The starting design is an 83-residue minibinder that lays its second helix across the strands of its target, a FecR C-terminal domain-containing protein from the Rhizobium/Agrobacterium group. All structures and binding effects described here are predicted by computation, not measured in the laboratory.

Target: MDNAPLSYVIEEMSRHFYGRIVVASSALADRRVSGTTKVANTDDALAFVTKALGVKVTRLGPLIVIRQ

Starting design: ESFLVAPLRAVADLPDDQSDLIYAWALYMADLLAASRGRGERQYRQLRRAIRRYETEGDAREIRRLLRRMADVPEVQEILANN

In silico complex, binder last:
């Protein structure tokens, strides 16, 4: 990925995840990420995003929340 | 009740310093309502307005009110039971 918004990365991850992934702020959804990750592996992709953006991940049943 | 109804009530009661989680549930609920093919359209419109208010003003009070009410709305309960 080259300078892609988080919202794009989340949409691609969602194609490979049985639940729902939501970003808890519009500002965070617009943040840019660059690098290589396998979006088909949800745990690897979440770890990448967490490290790249310094964000938290909270799980609420079928919902994964990416939050500051 | 659907297993999603109980968390809906619990999320609506979260403290203000966790209002970002309330917002996340509102976005999720809006997606479910949008996918319902016209069922819950009134609730969807109200929820989108409340979401916009939170995004612009940081005010989650309308989201809380709507999430609490939705737990008791038969149309919403039907939508949740199918997910």
């Amino acid at each position: 990925m080259d300078n892609a918004p988080l919202s794009y990365v989340i949409e691609e991850m969602s194609r490979h995840f049985y639940g729902r992934i939501v970003v808890a702020s519009s500002a965070l959804a617009d943040r840019r990420v660059s690098g290589t990750t396998k979006v088909a592996n949800t745990d690897d992709a979440l770890a990448f995003v967490t490290k790249a953006l310094g964000v938290k991940v909270t799980r609420l049943g079928p919902l994964i929340v990416i939050r500051q | 009740e659907s297993f999603l109804v109980a968390p809906l009530r619990a999320v609506a009661d979260l403290p203000d310093d966790q209002s970002d989680l309330i917002y996340a549930w509102a976005l999720y609920m809006a997606d479910l309502l949008a996918a319902s093919r016209g069922r819950g359209e009134r609730q969807y419109r109200q929820l989108r307005r409340a979401i916009r208010r939170y995004e612009t003003e940081g005010d989650a009070r309308e989201i809380r009110r709507l999430l609490r009410r939705m737990a008791d709305v038969p149309e919403v309960q039907e939508i949740l039971a199918n997910n």

On that helix, binder L21, A24, W25, L27 and Y28 cover a largely nonpolar patch that includes target V22, L63 and V65. Binder D20 forms a salt bridge with target R67, and binder Y23 rests on the target loop at A24 and S25. Mutations always refer to the binder.

The first design changes Q to D at position 18, a loop residue grazing target R67, and Y to K at position 23, which covers target A24 and S25. Introduced together, they give a predicted affinity that is severely compromised. No reliable pose emerges. Losing the aromatic cover or adding an acid near D20 could each be responsible.

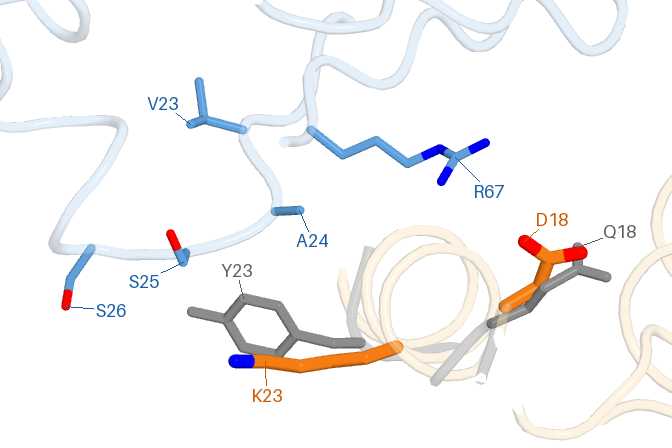
Y23K and Q18D near target A24, S25 and R67, with old side chains gray, new ones orange and target residues blue. Throughout, dashed lines are the polar contacts of just the one model drawn; the text follows the consensus of the predictions, so the two can differ.

Next comes D to E at position 20, the partner of target R67. What this does, in the model, is sharply reduce binding. The binder has no dependable placement. The charge is unchanged, so the extra methylene probably spoils the fit.

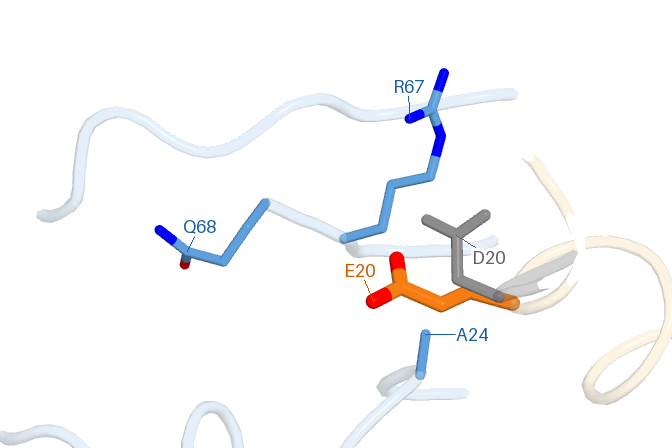
D20E with target A24, R67 and Q68.

Another design pairs D to G at position 17, a loop residue without lasting target contact, with L to K at position 32, which brushes target R20. What the pair produces is weaker predicted binding. Neither new residue holds a contact, though binder D20 now also leans on target R67. Lysine may be repelled by target R20, or glycine may loosen the loop.

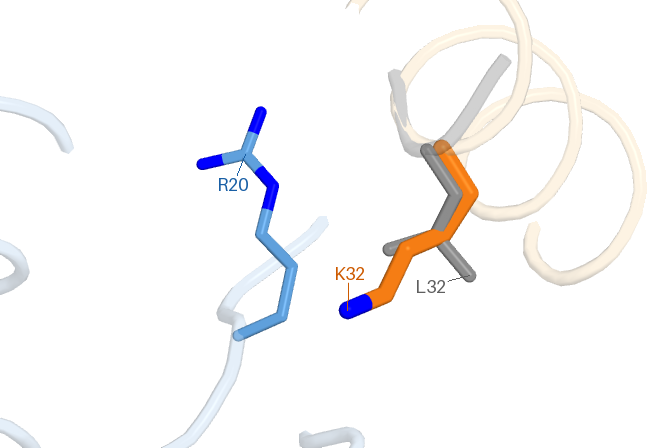
L32K beside target R20.

L to R at position 27 replaces the leucine on target V22, and L to W at position 32 replaces the one skimming target R20. In terms of predicted binding, these make the binder far inferior to the best design so far. Its position becomes uncertain. Arginine seems a poor partner for valine, though the bulky tryptophan may share the blame.

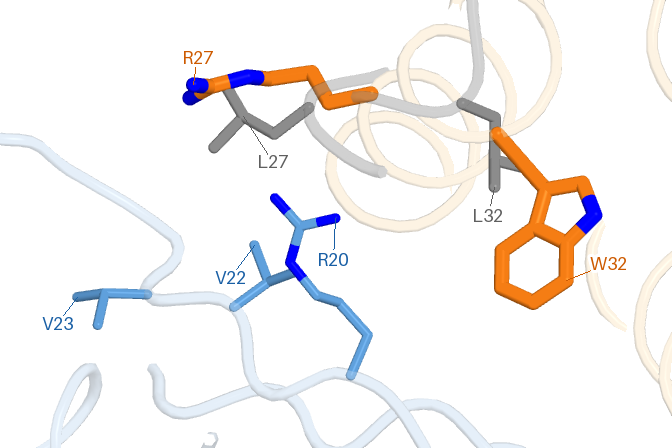
L27R and L32W with target R20, V22 and V23.

Next are L to Y at position 21, which nestles against target T58, V65 and R67, and A to Y at position 24, which sits on target V65. The predicted call is reduced binding. The model cannot settle on a pose, plausibly because two large rings crowd the middle of the interface.

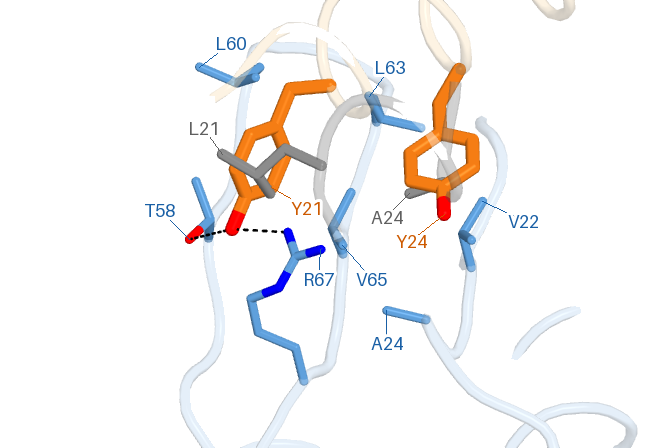
L21Y and A24Y facing target V22, T58, L63, V65 and R67.

D to G at position 20 removes the side chain that pairs with target R67. Introduced into the binder, it gives a computed affinity that is badly compromised, with no convincing pose. Glycine cannot make the salt bridge and may also destabilize the helix.

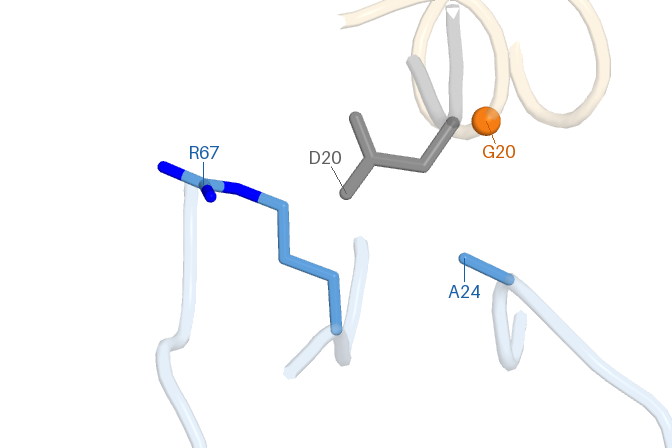
D20G with target A24 and R67.

The next design takes L to N at position 21, against target T58, V65 and R67, and Y to L at position 23, over target A24 and S25. What these do is greatly reduce predicted binding. No clear arrangement is found. A polar amide on a nonpolar patch is a likely cost, but the missing ring may matter too.

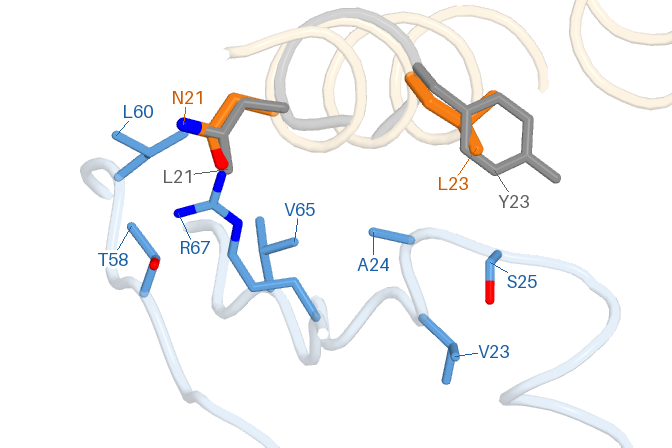
L21N and Y23L, laid onto the earlier design's pose, near target A24, S25, T58, V65 and R67.

Y to I at position 28 swaps the ring lying against target R20 and L63. What it produces is much weaker modelled binding, without a trustworthy pose. Isoleucine is shorter and branched, and probably cannot span both residues as a flat ring does.

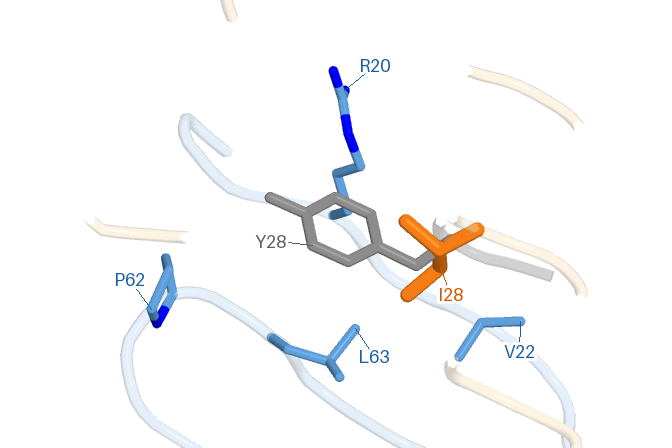
Y28I with target R20, V22, P62 and L63.

D to N at position 20 neutralizes the partner of target R67, while L to Y at position 21 enlarges the residue on target T58, V65 and R67. For binding, the pair is expected to leave the binder well below the best design so far. The pose is unresolved. Lost charge and added bulk are both plausible causes.

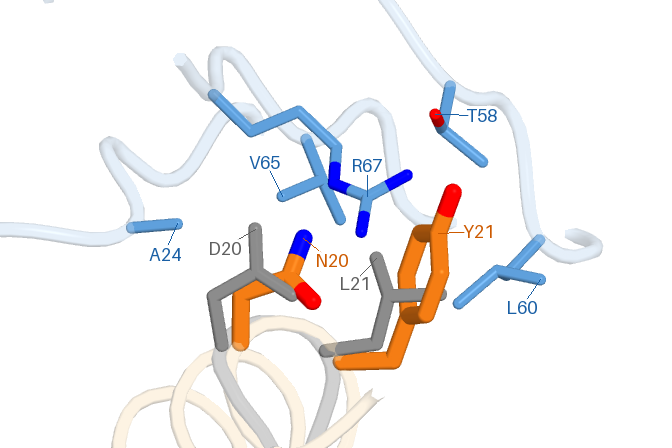
L21Y and D20N, laid onto the earlier design's pose, near target T58, V65 and R67.

L to M at position 8 alters a residue in the first helix with no persistent target contact. The predicted call is enhanced binding, and this becomes the best design so far. M8 also stays off the target, but binder F3 and L4 now reach target P62. The effect looks indirect, perhaps a repositioning of the N-terminal segment.

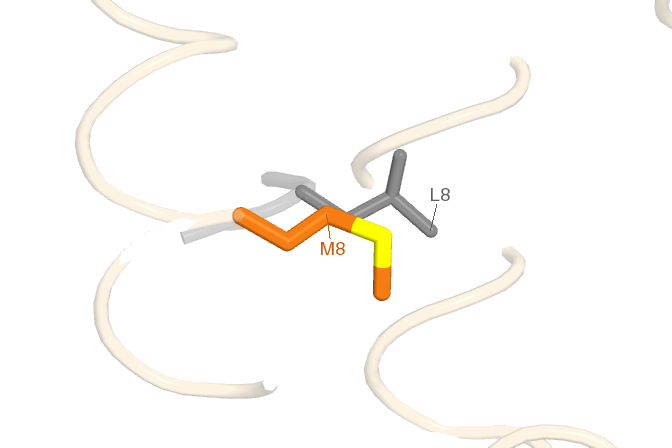
L8M, with no target residue close enough to draw.

On the M8 design, E to A at position 1 trims a terminal residue that has no stable partner on the target. Introduced here, it gives a predicted affinity that is roughly conserved, and it is not kept. A1 is equally unengaged, and a new contact between binder A24 and target V22 brings no evident gain.

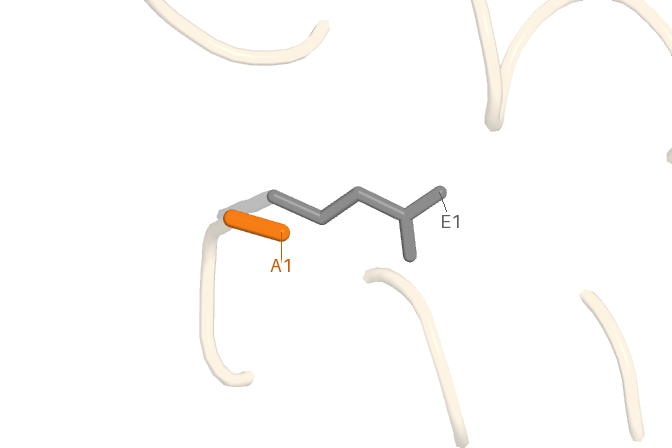
E1A, with no target residue near enough to show.

L to Q at position 27 changes the residue covering target V22. What it does, basically, is reduce computed binding. Glutamine only grazes the valine. Together with the earlier arginine design, this suggests that the spot prefers a nonpolar side chain.

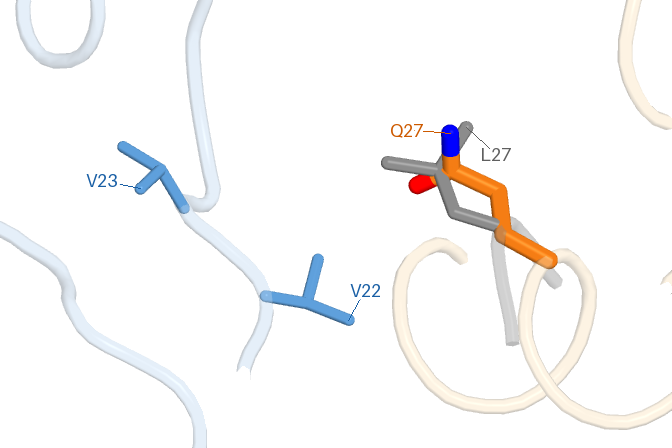
L27Q with target V22 and V23.

W to F at position 25 shrinks a ring that, in the M8 design, touches target L60 and L63. What it produces is weaker predicted binding. F25 keeps only L63, while binder L21 loses target L60 and binder F3 loses target P62. The larger indole probably bridges the two leucines and supports the packing around them.

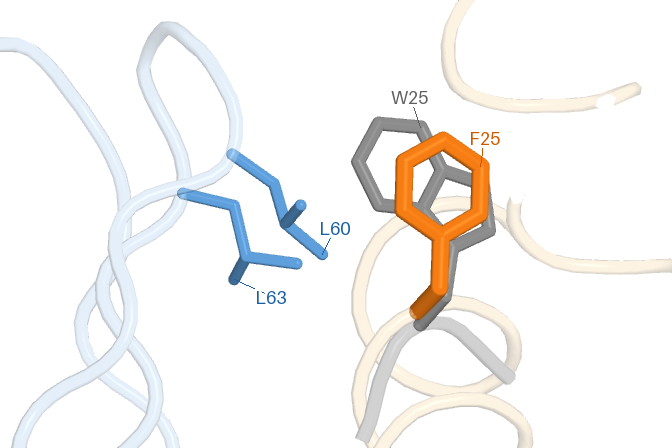
W25F with target L60 and L63.

E to A at position 1, still a free terminus, is now combined with F to Y at position 3, which rests on target P62. In predicted binding, the result is about on par with the best design so far, and neither mutation is retained. Y3 keeps the proline contact, and its hydroxyl apparently adds little here.

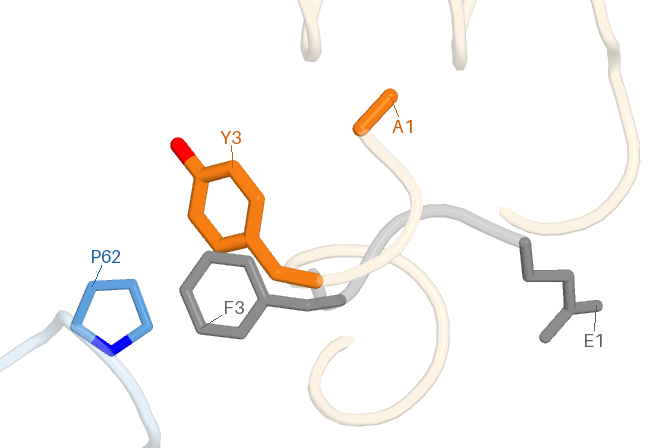
F3Y and E1A with target P62.

P to N at position 7 and M to E at position 8 replace two residues that make no sustained target contact. The predicted call is enhanced binding, and both are carried forward. The new residues also stay clear of the target, but binder A6 gains target L60 as binder F3 and L4 leave target P62. Removing the proline or making position 8 polar may let the N-terminal segment settle differently.

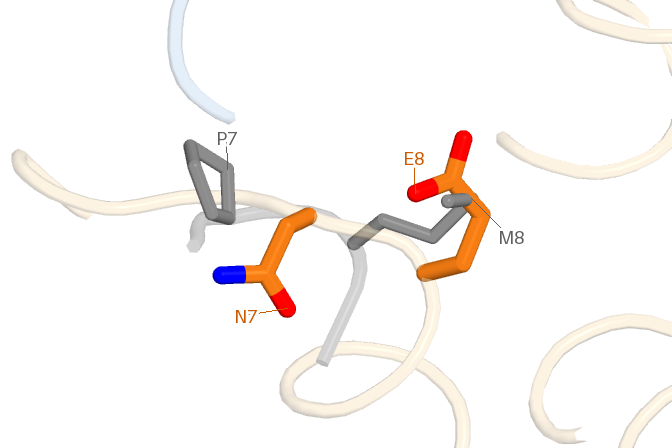
P7N and M8E, with no target residue within drawing range.

In this new background, Y to V at position 23 replaces the ring on target A24, and D to T at position 31 replaces an acid here paired with target R20. Introduced together, they give an expected affinity that is heavily compromised. No credible pose remains. Either lost contact could matter, and both new residues are beta-branched, which tends to disfavor a helix.

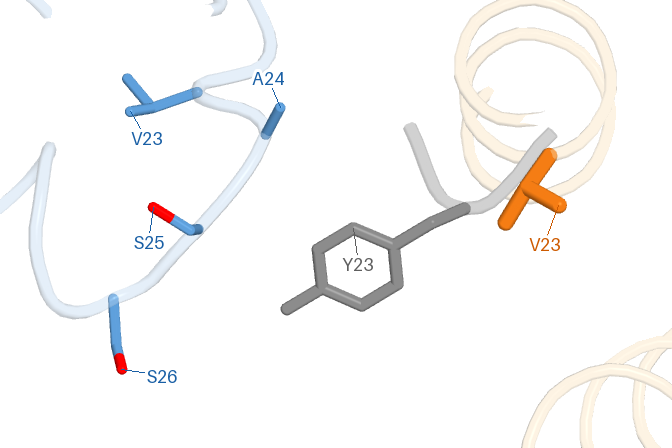
Y23V with target V23, A24, S25 and S26.

D to L at position 20 removes the charge facing target R67, and W to G at position 25 removes the ring on target L60, P62 and L63. What they do is reduce predicted binding. The binder adopts a different pose, with L20 against target A24, V65 and R67, and G25 scarcely reaching target L63. The leucine's new packing seemingly cannot make up for both losses.

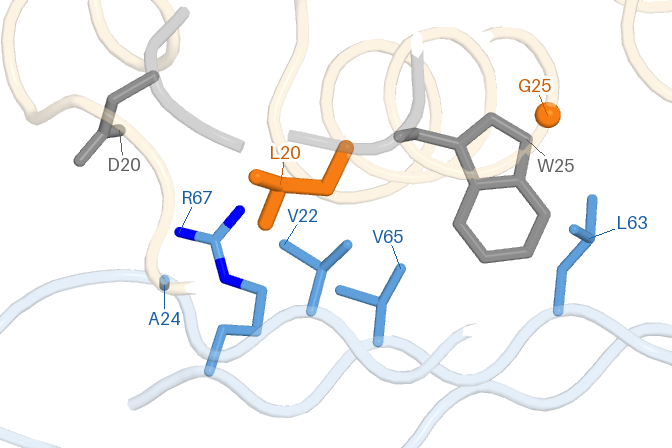
D20L and W25G near target A24, L63, V65 and R67, with the old binder laid onto the new pose.

F to Y at position 3, now only brushing target R59 and G61, comes with L to H at position 4, which has no regular target contact. What the pair produces is tighter predicted binding, and both are kept. Y3 lies against target T58 and L60, and its backbone hydrogen-bonds to the backbone of target R59 and G61. H4 stays unengaged. Binder E1 gains a salt bridge with target R67 and binder A24 reaches target V22, while binder A6 leaves target L60. The N-terminus appears to dock along the target strand, though neither mutation can be credited alone.

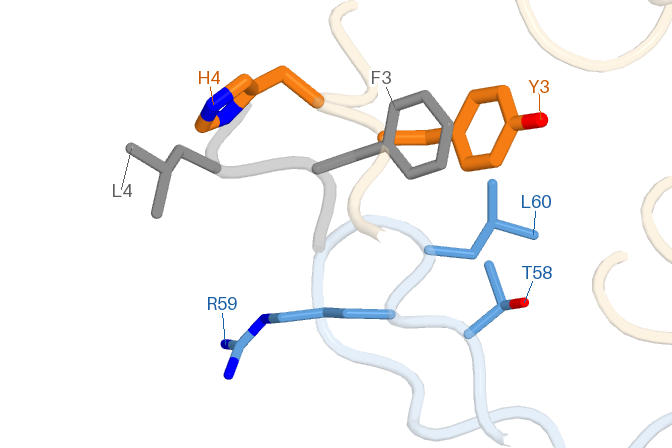
F3Y and L4H with target T58, R59 and L60.

This design is the best overall, with a confidently modelled interface and predicted binding far better than the start. It carries Y3, H4, N7 and E8, and its second helix is unchanged.

Final design: ESYHVANERAVADLPDDQSDLIYAWALYMADLLAASRGRGERQYRQLRRAIRRYETEGDAREIRRLLRRMADVPEVQEILANN

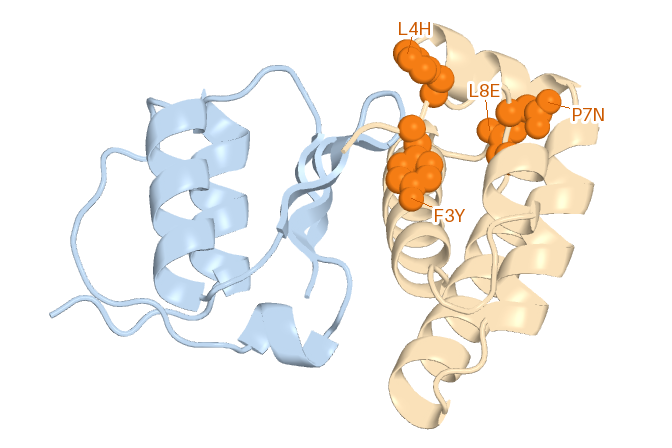
The final complex, with the target pale blue, the binder pale orange and side chains that differ from the start as orange spheres.

Against this target, the predictions favor a helix that keeps aspartate at position 20 for target R67, tryptophan at 25 for target L60 and L63, leucine at 27 for target V22, and tyrosine at 28 for target R20 and L63. Each is supported by a single mutation. They also favor leucine at 21 and a small alanine at 24 over target V65, and tyrosine at 23 on the target loop, although these were only changed in pairs. Things to avoid are lengthening or removing the acid at 20, shrinking the aromatics, crowding the center, and placing polar groups on the nonpolar patch.

The predicted gains all come from the N-terminal segment. The favored arrangement runs binder E1, Y3 and V5 along target T58 to G61, combining backbone hydrogen bonds, packing on target L60 and a further salt bridge to target R67. Polar residues at positions 4, 7 and 8 accompany it and may help shape the segment without gripping the target themselves.